The starting design was a nanobody set against a largely helical face of a Tsi6 domain-containing protein from Rheinheimera. All structures and changes in binding described here were predicted by computer, and none was measured.

Target sequence: MGTKRDMLDQQLLSAAFESINTHLKYEKGNLGLEIIRSQLQWLLDYARGNTLTGSKLKDIALGQLAMREVETLDMELAEKLYEIQSVVNEIK

Starting nanobody, numbered sequentially rather than by an antibody scheme: QVQLVESGGGLVQAGGSLRLSCAASGYTDSIIIIGWFRQAPGKEREGVAAMYTSDGLTLYADSVKGRFTISRDKGKNTVYLQMDSLKPEDTATYYCAAITTDPRGRNSFQWGQGTQVTVSS

Backbone model:
Amino acid sequence: MGTKRDMLDQQLLSAAFESINTHLKYEKGNLGLEIIRSQLQWLLDYARGNTLTGSKLKDIALGQLAMREVETLDMELAEKLYEIQSVVNEIK
Amino acid sequence: QVQLVESGGGLVQAGGSLRLSCAASGYTDSIIIIGWFRQAPGKEREGVAAMYTSDGLTLYADSVKGRFTISRDKGKNTVYLQMDSLKPEDTATYYCAAITTDPRGRNSFQWGQGTQVTVSS
Repeated sequence: MGTKRDMLDQQLLSAAFESINTHLKYEKGNLGLEIIRSQLQWLLDYARGNTLTGSKLKDIALGQLAMREVETLDMELAEKLYEIQSVVNEIK
Repeated sequence: QVQLVESGGGLVQAGGSLRLSCAASGYTDSIIIIGWFRQAPGKEREGVAAMYTSDGLTLYADSVKGRFTISRDKGKNTVYLQMDSLKPEDTATYYCAAITTDPRGRNSFQWGQGTQVTVSS
């Protein structure tokens, strides 16, 4: 019935991805934000069925990155990232 | 429990090069991302370079692209930051940092004690 991919909320992922891109316009070269964007892009591809495996789920560290890089900039985005990490922890 | 020990810092003239090393020990198989941060006096700590241990994908801050290279030896317990074409604005304390995951999927950040890099004009 539901697959691991189906547990990921694509609308939430897309909203987080758009928000991180907006922050990167003003925080160019911020490595923490770039890593978050990279992980969100991979998760979107995974949720949409565009990856062969879920092998990179174990590499997702959005919770720690949000705490260190995002909370002081945008608590709403940090909360989205925590929510996404919670689902990743369930399925990985 | 991962321990990170940096070395290789020092004083160098602008235009020069340094190579930093980060020796990792303990539960090093738990490391999923390892990299370098720096902090100059009066500034916030900023990321410099990072590497995913699973596939070796690297990411760099824009300010160091083309000048700094992160790499890993084949034993995979030592990560390097080759810093070329150094500028006075690269002066900072450089920290090795790692994101680890335990068998239950919990992440944590691990930091080294830092090594000083001073670039003189």

The target's Asp59 lay against Ile32 of CDR1 and Tyr52 of CDR2, and formed a hydrogen bond with the nanobody's Ser54. CDR3 covered the target's Ala61, Gln64, Leu65 and Arg68 and reached its Lys92, while framework Asp62 rested on target Gly29. Each trial modified the best design so far, termed the working design, and was compared with it.

The first trial changed Asp55 to Gln in CDR2, where the aspartate formed a salt bridge with target Lys56. Predicted affinity decreased. The variant could not be placed reliably, but the loss of a negative charge beside the lysine was a plausible cause.

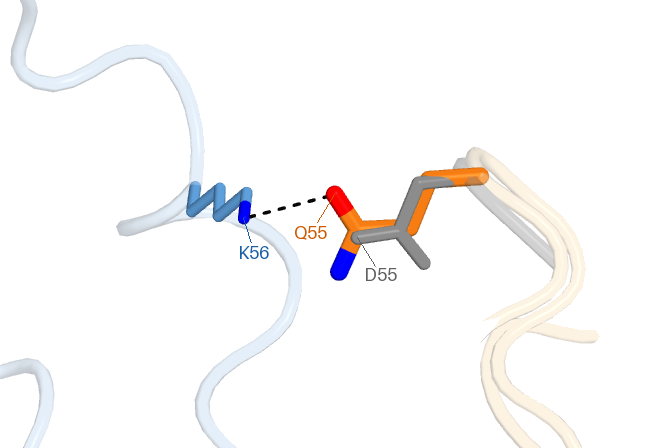
Asp55 to Gln beside target Lys56, with the old side chain in gray, the new one in orange and the target in blue. Here and below, any dashes link polar atoms that lie close in one sampled model; the discussion ignores those that don't recur across predictions.

Arg104 to Gly removed a CDR3 side chain that had no consistent contact with the target. Predicted binding was essentially unchanged, and the substitution was not kept. Glycine likewise found no stable partner, suggesting that this position contributed little directly.

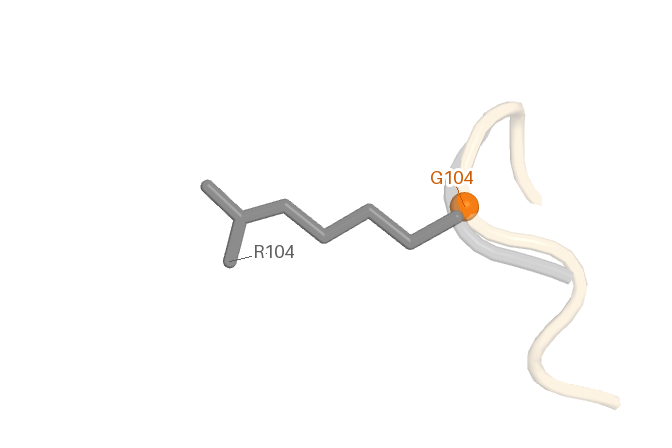
Arg104 to Gly, with no target residue near enough to be drawn.

The next trial combined Ala50 to Thr and Leu57 to Ile in CDR2 with Phe109 to Ser in CDR3. Ala50 had grazed target Leu31 and Ile35, Leu57 had brushed target Ser38, and Phe109 had lain against target Arg68. The combination was predicted to impair binding and yielded no dependable pose. Losing the aromatic ring beside the arginine may have mattered, but the three effects could not be separated.

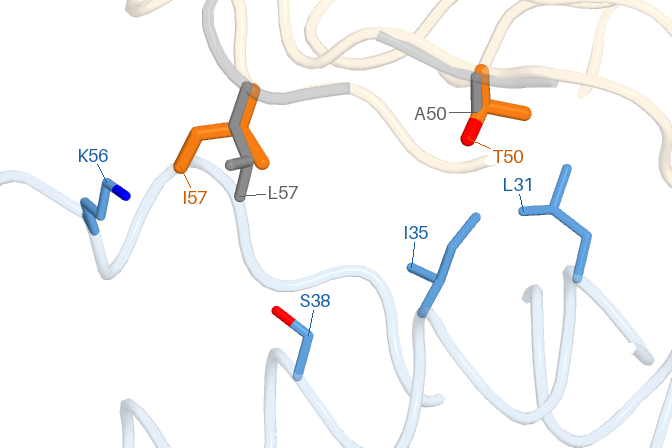
Leu57 to Ile and Ala50 to Thr, overlaid on the earlier pose, with target Leu31, Ile35, Ser38 and Lys56.

In CDR1, Ile33 to Lys replaced a residue in light contact with target Ile35, Gln39 and Asp59. The result was a predicted loss, with the complex left uncertain. Despite the nearby aspartate, this partly nonpolar site may have been unsuited to a long, charged side chain.

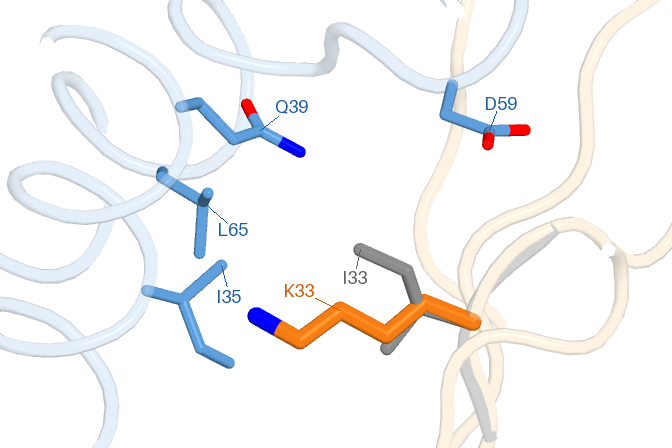
Ile33 to Lys, overlaid on the earlier pose, with target Ile35, Gln39, Asp59 and Leu65.

Tyr52 to Ile altered the CDR2 residue that hydrogen-bonded to target Gln39 and leaned on target Asp59. Predicted affinity increased, and the variant became the working design. Isoleucine gave up the hydrogen bond but stayed against Asp59, while the nanobody's Asp55 gained packing with target Lys56. The smaller side chain may have let the loop settle more favorably.

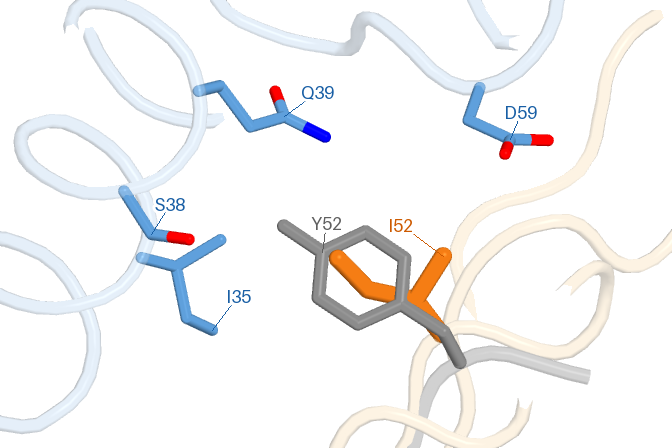
Tyr52 to Ile among target Ile35, Ser38, Gln39 and Asp59.

Thr101 to Ser trimmed a CDR3 residue that only just reached target Lys92. The predicted effect was neutral, so threonine stayed. Serine made the same marginal contact, implying that the threonine methyl group added little.

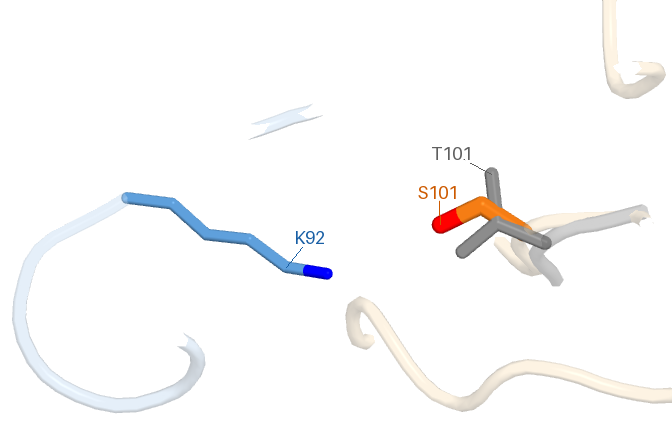
Thr101 to Ser near target Lys92.

Further along CDR3, Gly105 to His added a side chain where glycine lightly touched target Asn89 and Lys92. A large predicted loss followed, and no trustworthy pose emerged. There may have been no room for the ring, or the loop may have needed a backbone conformation that glycine adopts most easily.

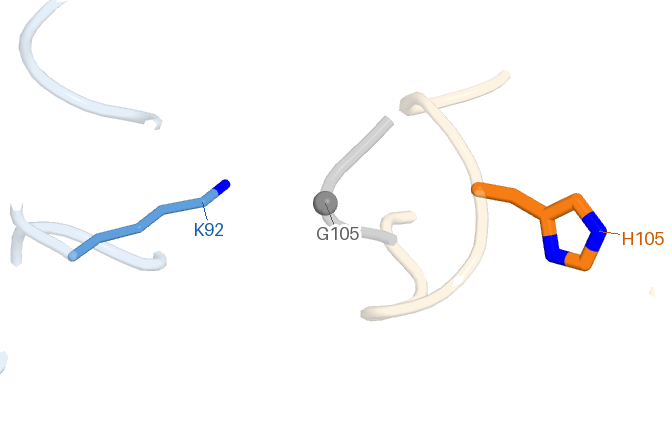
Gly105 to His, overlaid on the earlier pose, with target Lys92.

Ile99 to Val shortened a CDR3 side chain nestled against target Ala61, Gln64 and Leu65. The variant was inferior by the score. Its contacts could not be assigned with confidence, but the result suggested that filling this patch took the full length of isoleucine.

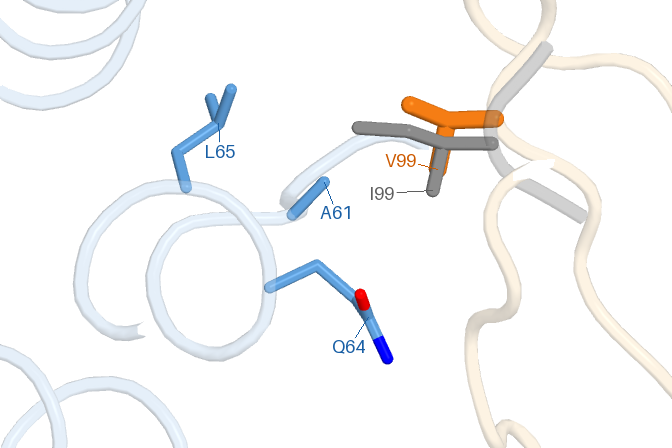
Ile99 to Val with target Ala61, Gln64 and Leu65.

Leu59 to Phe enlarged a CDR2 residue resting on target Glu34 and Ile35. This produced a large predicted gain and was carried forward. The ring kept both contacts and extended to target Ser38, a helical turn further on, although the nanobody's Asn107 lost its packing against target Gln64. Broader coverage of the helix by a flat, hydrophobic side chain probably outweighed that loss.

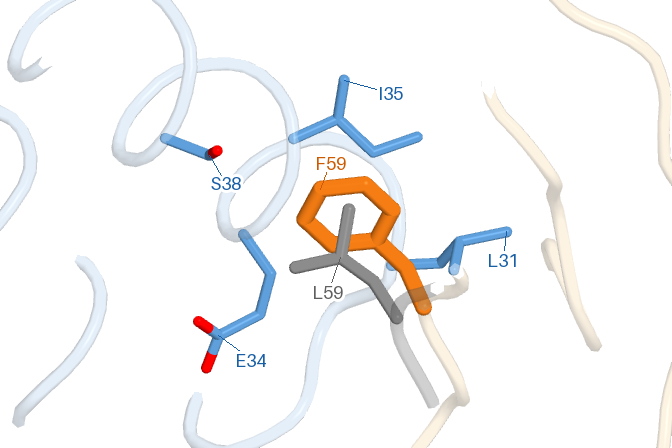
Leu59 to Phe with target Leu31, Glu34, Ile35 and Ser38.

Ile32 to Ala cut back the CDR1 side chain lying against target Asp59. Predicted affinity decreased sharply. Alanine still touched the same residue, so the contacts alone did not explain the drop, though a methyl group presumably buried much less surface.

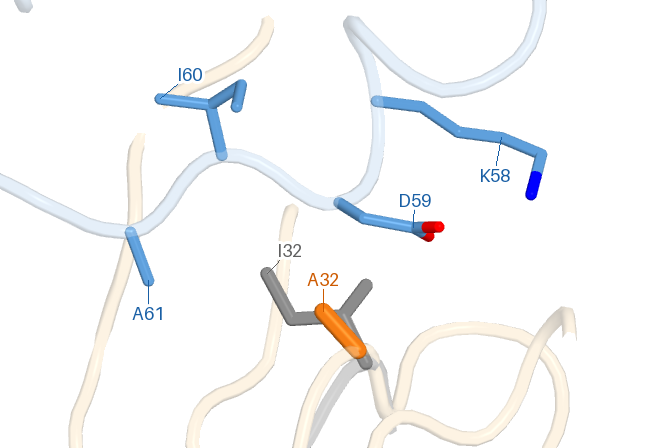
Ile32 to Ala with target Lys58, Asp59, Ile60 and Ala61.

Thr101 to Asn returned to the CDR3 position that grazed target Lys92. The variant was about level by the score and was not adopted. Asparagine formed hydrogen bonds to Lys92 and to the backbone of target Lys58, but these may merely have replaced comparable bonds to water.

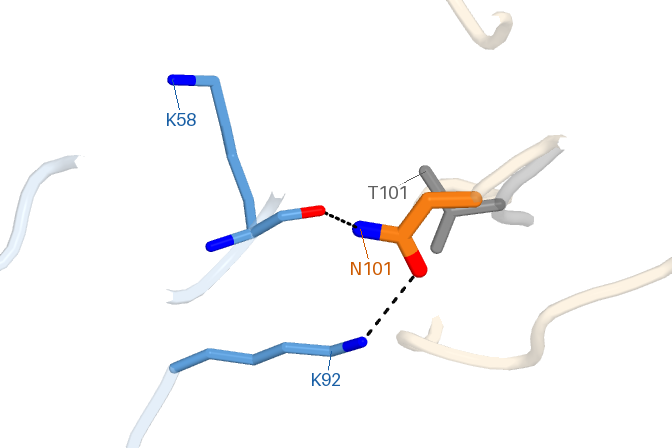
Thr101 to Asn with target Lys58 and Lys92.

Thr101 to Trp put a large aromatic group at the same marginal contact with target Lys92. The predicted effect was negative, even though the indole lay against the lysine. Since serine and asparagine had been tolerated, the position appeared to suit small polar residues better than bulky ones.

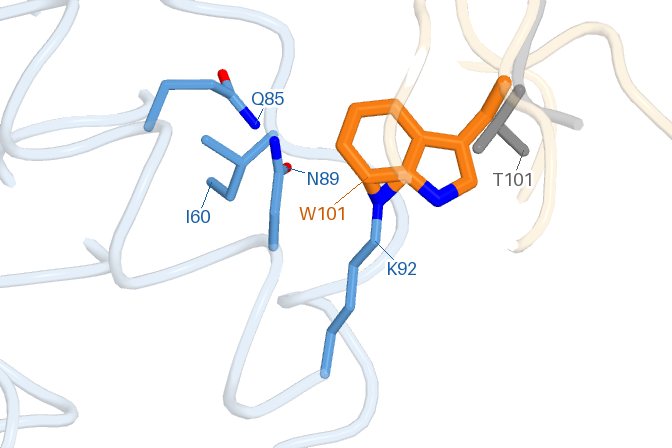
Thr101 to Trp with target Ile60, Gln85, Asn89 and Lys92.

Ile32 to Tyr introduced a ring at the CDR1 contact with target Asp59. It was predicted to impair binding severely, and the variant had no reliable placement. Taken with the alanine result, this pointed to a closely fitted site, with alanine too small and tyrosine too large.

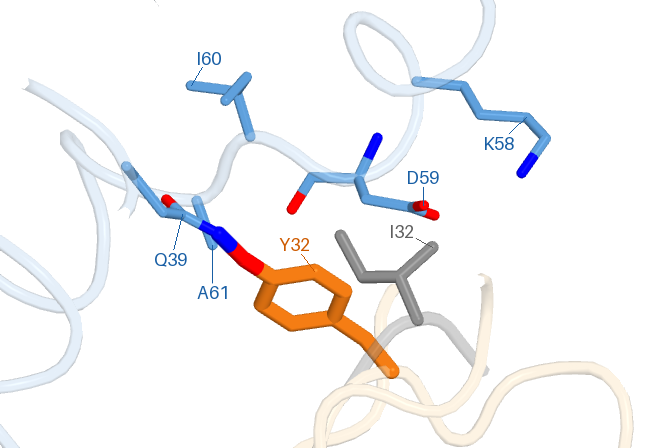
Ile32 to Tyr with target Gln39, Lys58, Asp59, Ile60 and Ala61.

Ser54 to Met replaced the CDR2 residue hydrogen-bonded to target Asp59. The outcome was a predicted loss. Methionine rested on the aspartate without the hydrogen bond, and its nonpolar side chain was probably a poorer partner for a carboxylate than a hydroxyl had been.

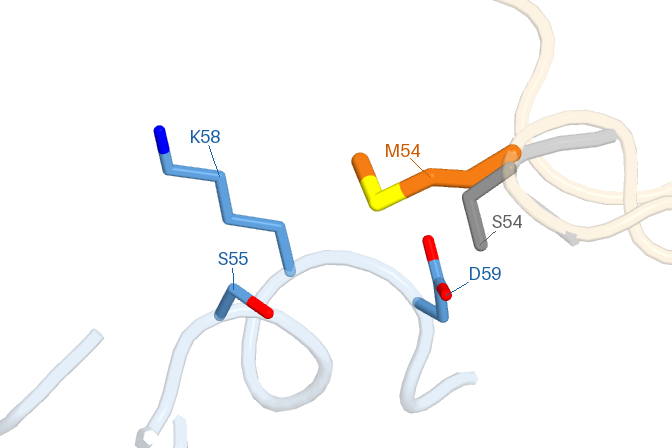
Ser54 to Met with target Ser55, Lys58 and Asp59.

Another trial made three CDR3 substitutions together: Thr101 to Asn, Arg104 to Gly and Arg106 to Leu. The threonine had brushed target Lys92, and neither arginine had a lasting target contact. The set was predicted to improve binding, and all three entered the working design. Asn101 hydrogen-bonded to Lys92, Gly104 remained without a partner, and Leu106 just reached target Asn89. The first two substitutions had been neutral singly, but the third was never tried alone, so either it or the combination could have been responsible. Reduced positive charge near the target's lysine was one possible explanation.

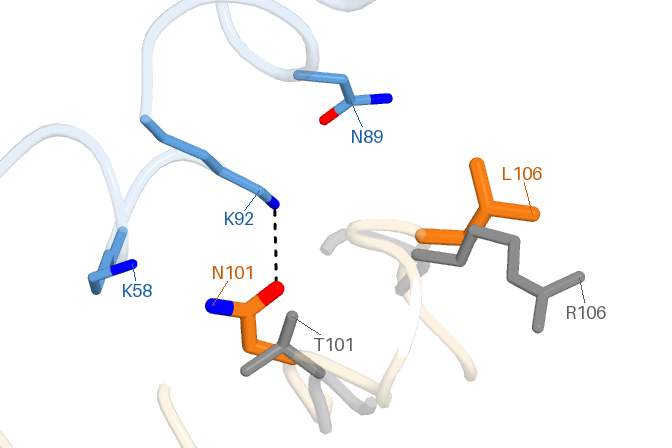
Thr101 to Asn and Arg106 to Leu with target Lys58, Asn89 and Lys92.

Asn107 to Tyr changed a CDR3 residue joined to target Gln64 by a backbone hydrogen bond. Predicted affinity decreased. Tyrosine lay against Gln64 and hydrogen-bonded to the target's Gln85, Lys92 and Ile60 backbone, while the nanobody's Asn101 gained a bond to the backbone of target Lys58. However, the backbone bond from Gly105 to target Lys92 disappeared, so the new contacts may have come at the expense of the loop's fit.

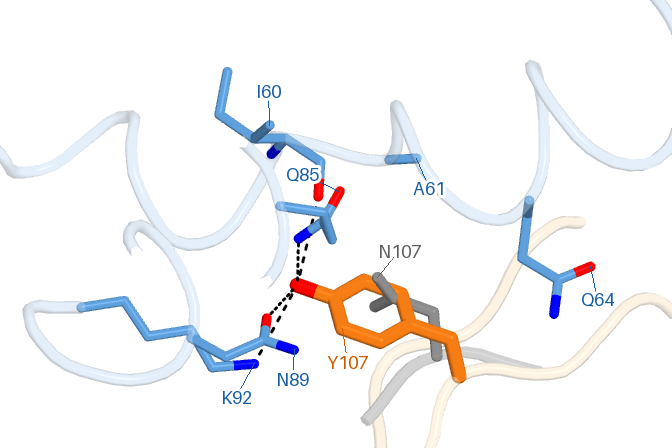
Asn107 to Tyr with target Ile60, Gln64, Gln85 and Lys92.

Gly105 to Asp placed a negative charge where the CDR3 backbone hydrogen-bonded to target Lys92. The variant was far inferior by the score. Aspartate made no stable contact, Asn107 lost its backbone bond to target Gln64, and the nanobody's Phe37 and Trp111 came against target Arg68, suggesting a shifted pose. As with histidine, the side chain probably disturbed a loop geometry that depended on glycine.

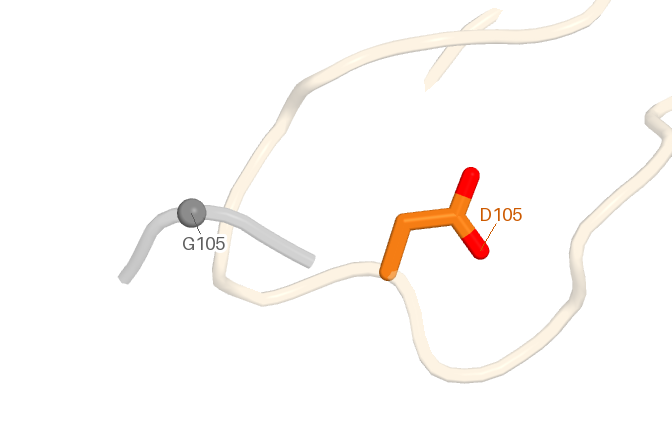
Gly105 to Asp, with the earlier nanobody overlaid on the new pose and no target residue near enough to be drawn.

The best design overall carried Tyr52 to Ile, Leu59 to Phe, Thr101 to Asn, Arg104 to Gly and Arg106 to Leu. It showed a large predicted gain over the starting nanobody, and its interface was modelled with confidence, although framework Arg45 lay close to the like charge of target Arg68.

Final sequence: QVQLVESGGGLVQAGGSLRLSCAASGYTDSIIIIGWFRQAPGKEREGVAAMITSDGLTFYADSVKGRFTISRDKGKNTVYLQMDSLKPEDTATYYCAAITNDPGGLNSFQWGQGTQVTVSS

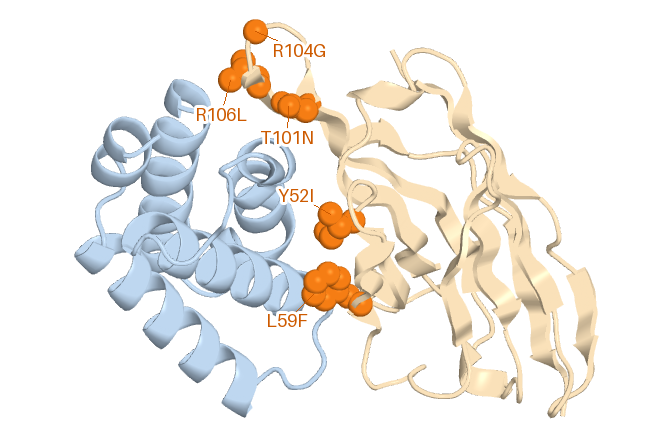
The final complex, with the target in pale blue, the nanobody in pale orange and the side chains that differ from the start as orange spheres.

Against this target, the predictions favored hydrophobic side chains of closely matched size: Phe59 along the target helix bearing Glu34, Ile35 and Ser38, Ile99 against target Ala61, Gln64 and Leu65, and Ile32 and Ile52 around target Asp59. They also favored short polar partners for charged groups, namely Ser54 for target Asp59 and Asp55 for target Lys56. In CDR3, the preferred arrangement kept Gly105 and Asn107 with their backbone hydrogen bonds and had a small polar residue at position 101. Support for retaining Phe109 and for removing the loop's two arginines came only from combined substitutions. The predictions argued against shrinking Ile32 or Ile99, putting lysine at nanobody position 33, adding a side chain at 105, or placing large aromatic residues at 32, 101 or 107, even where these created new contacts.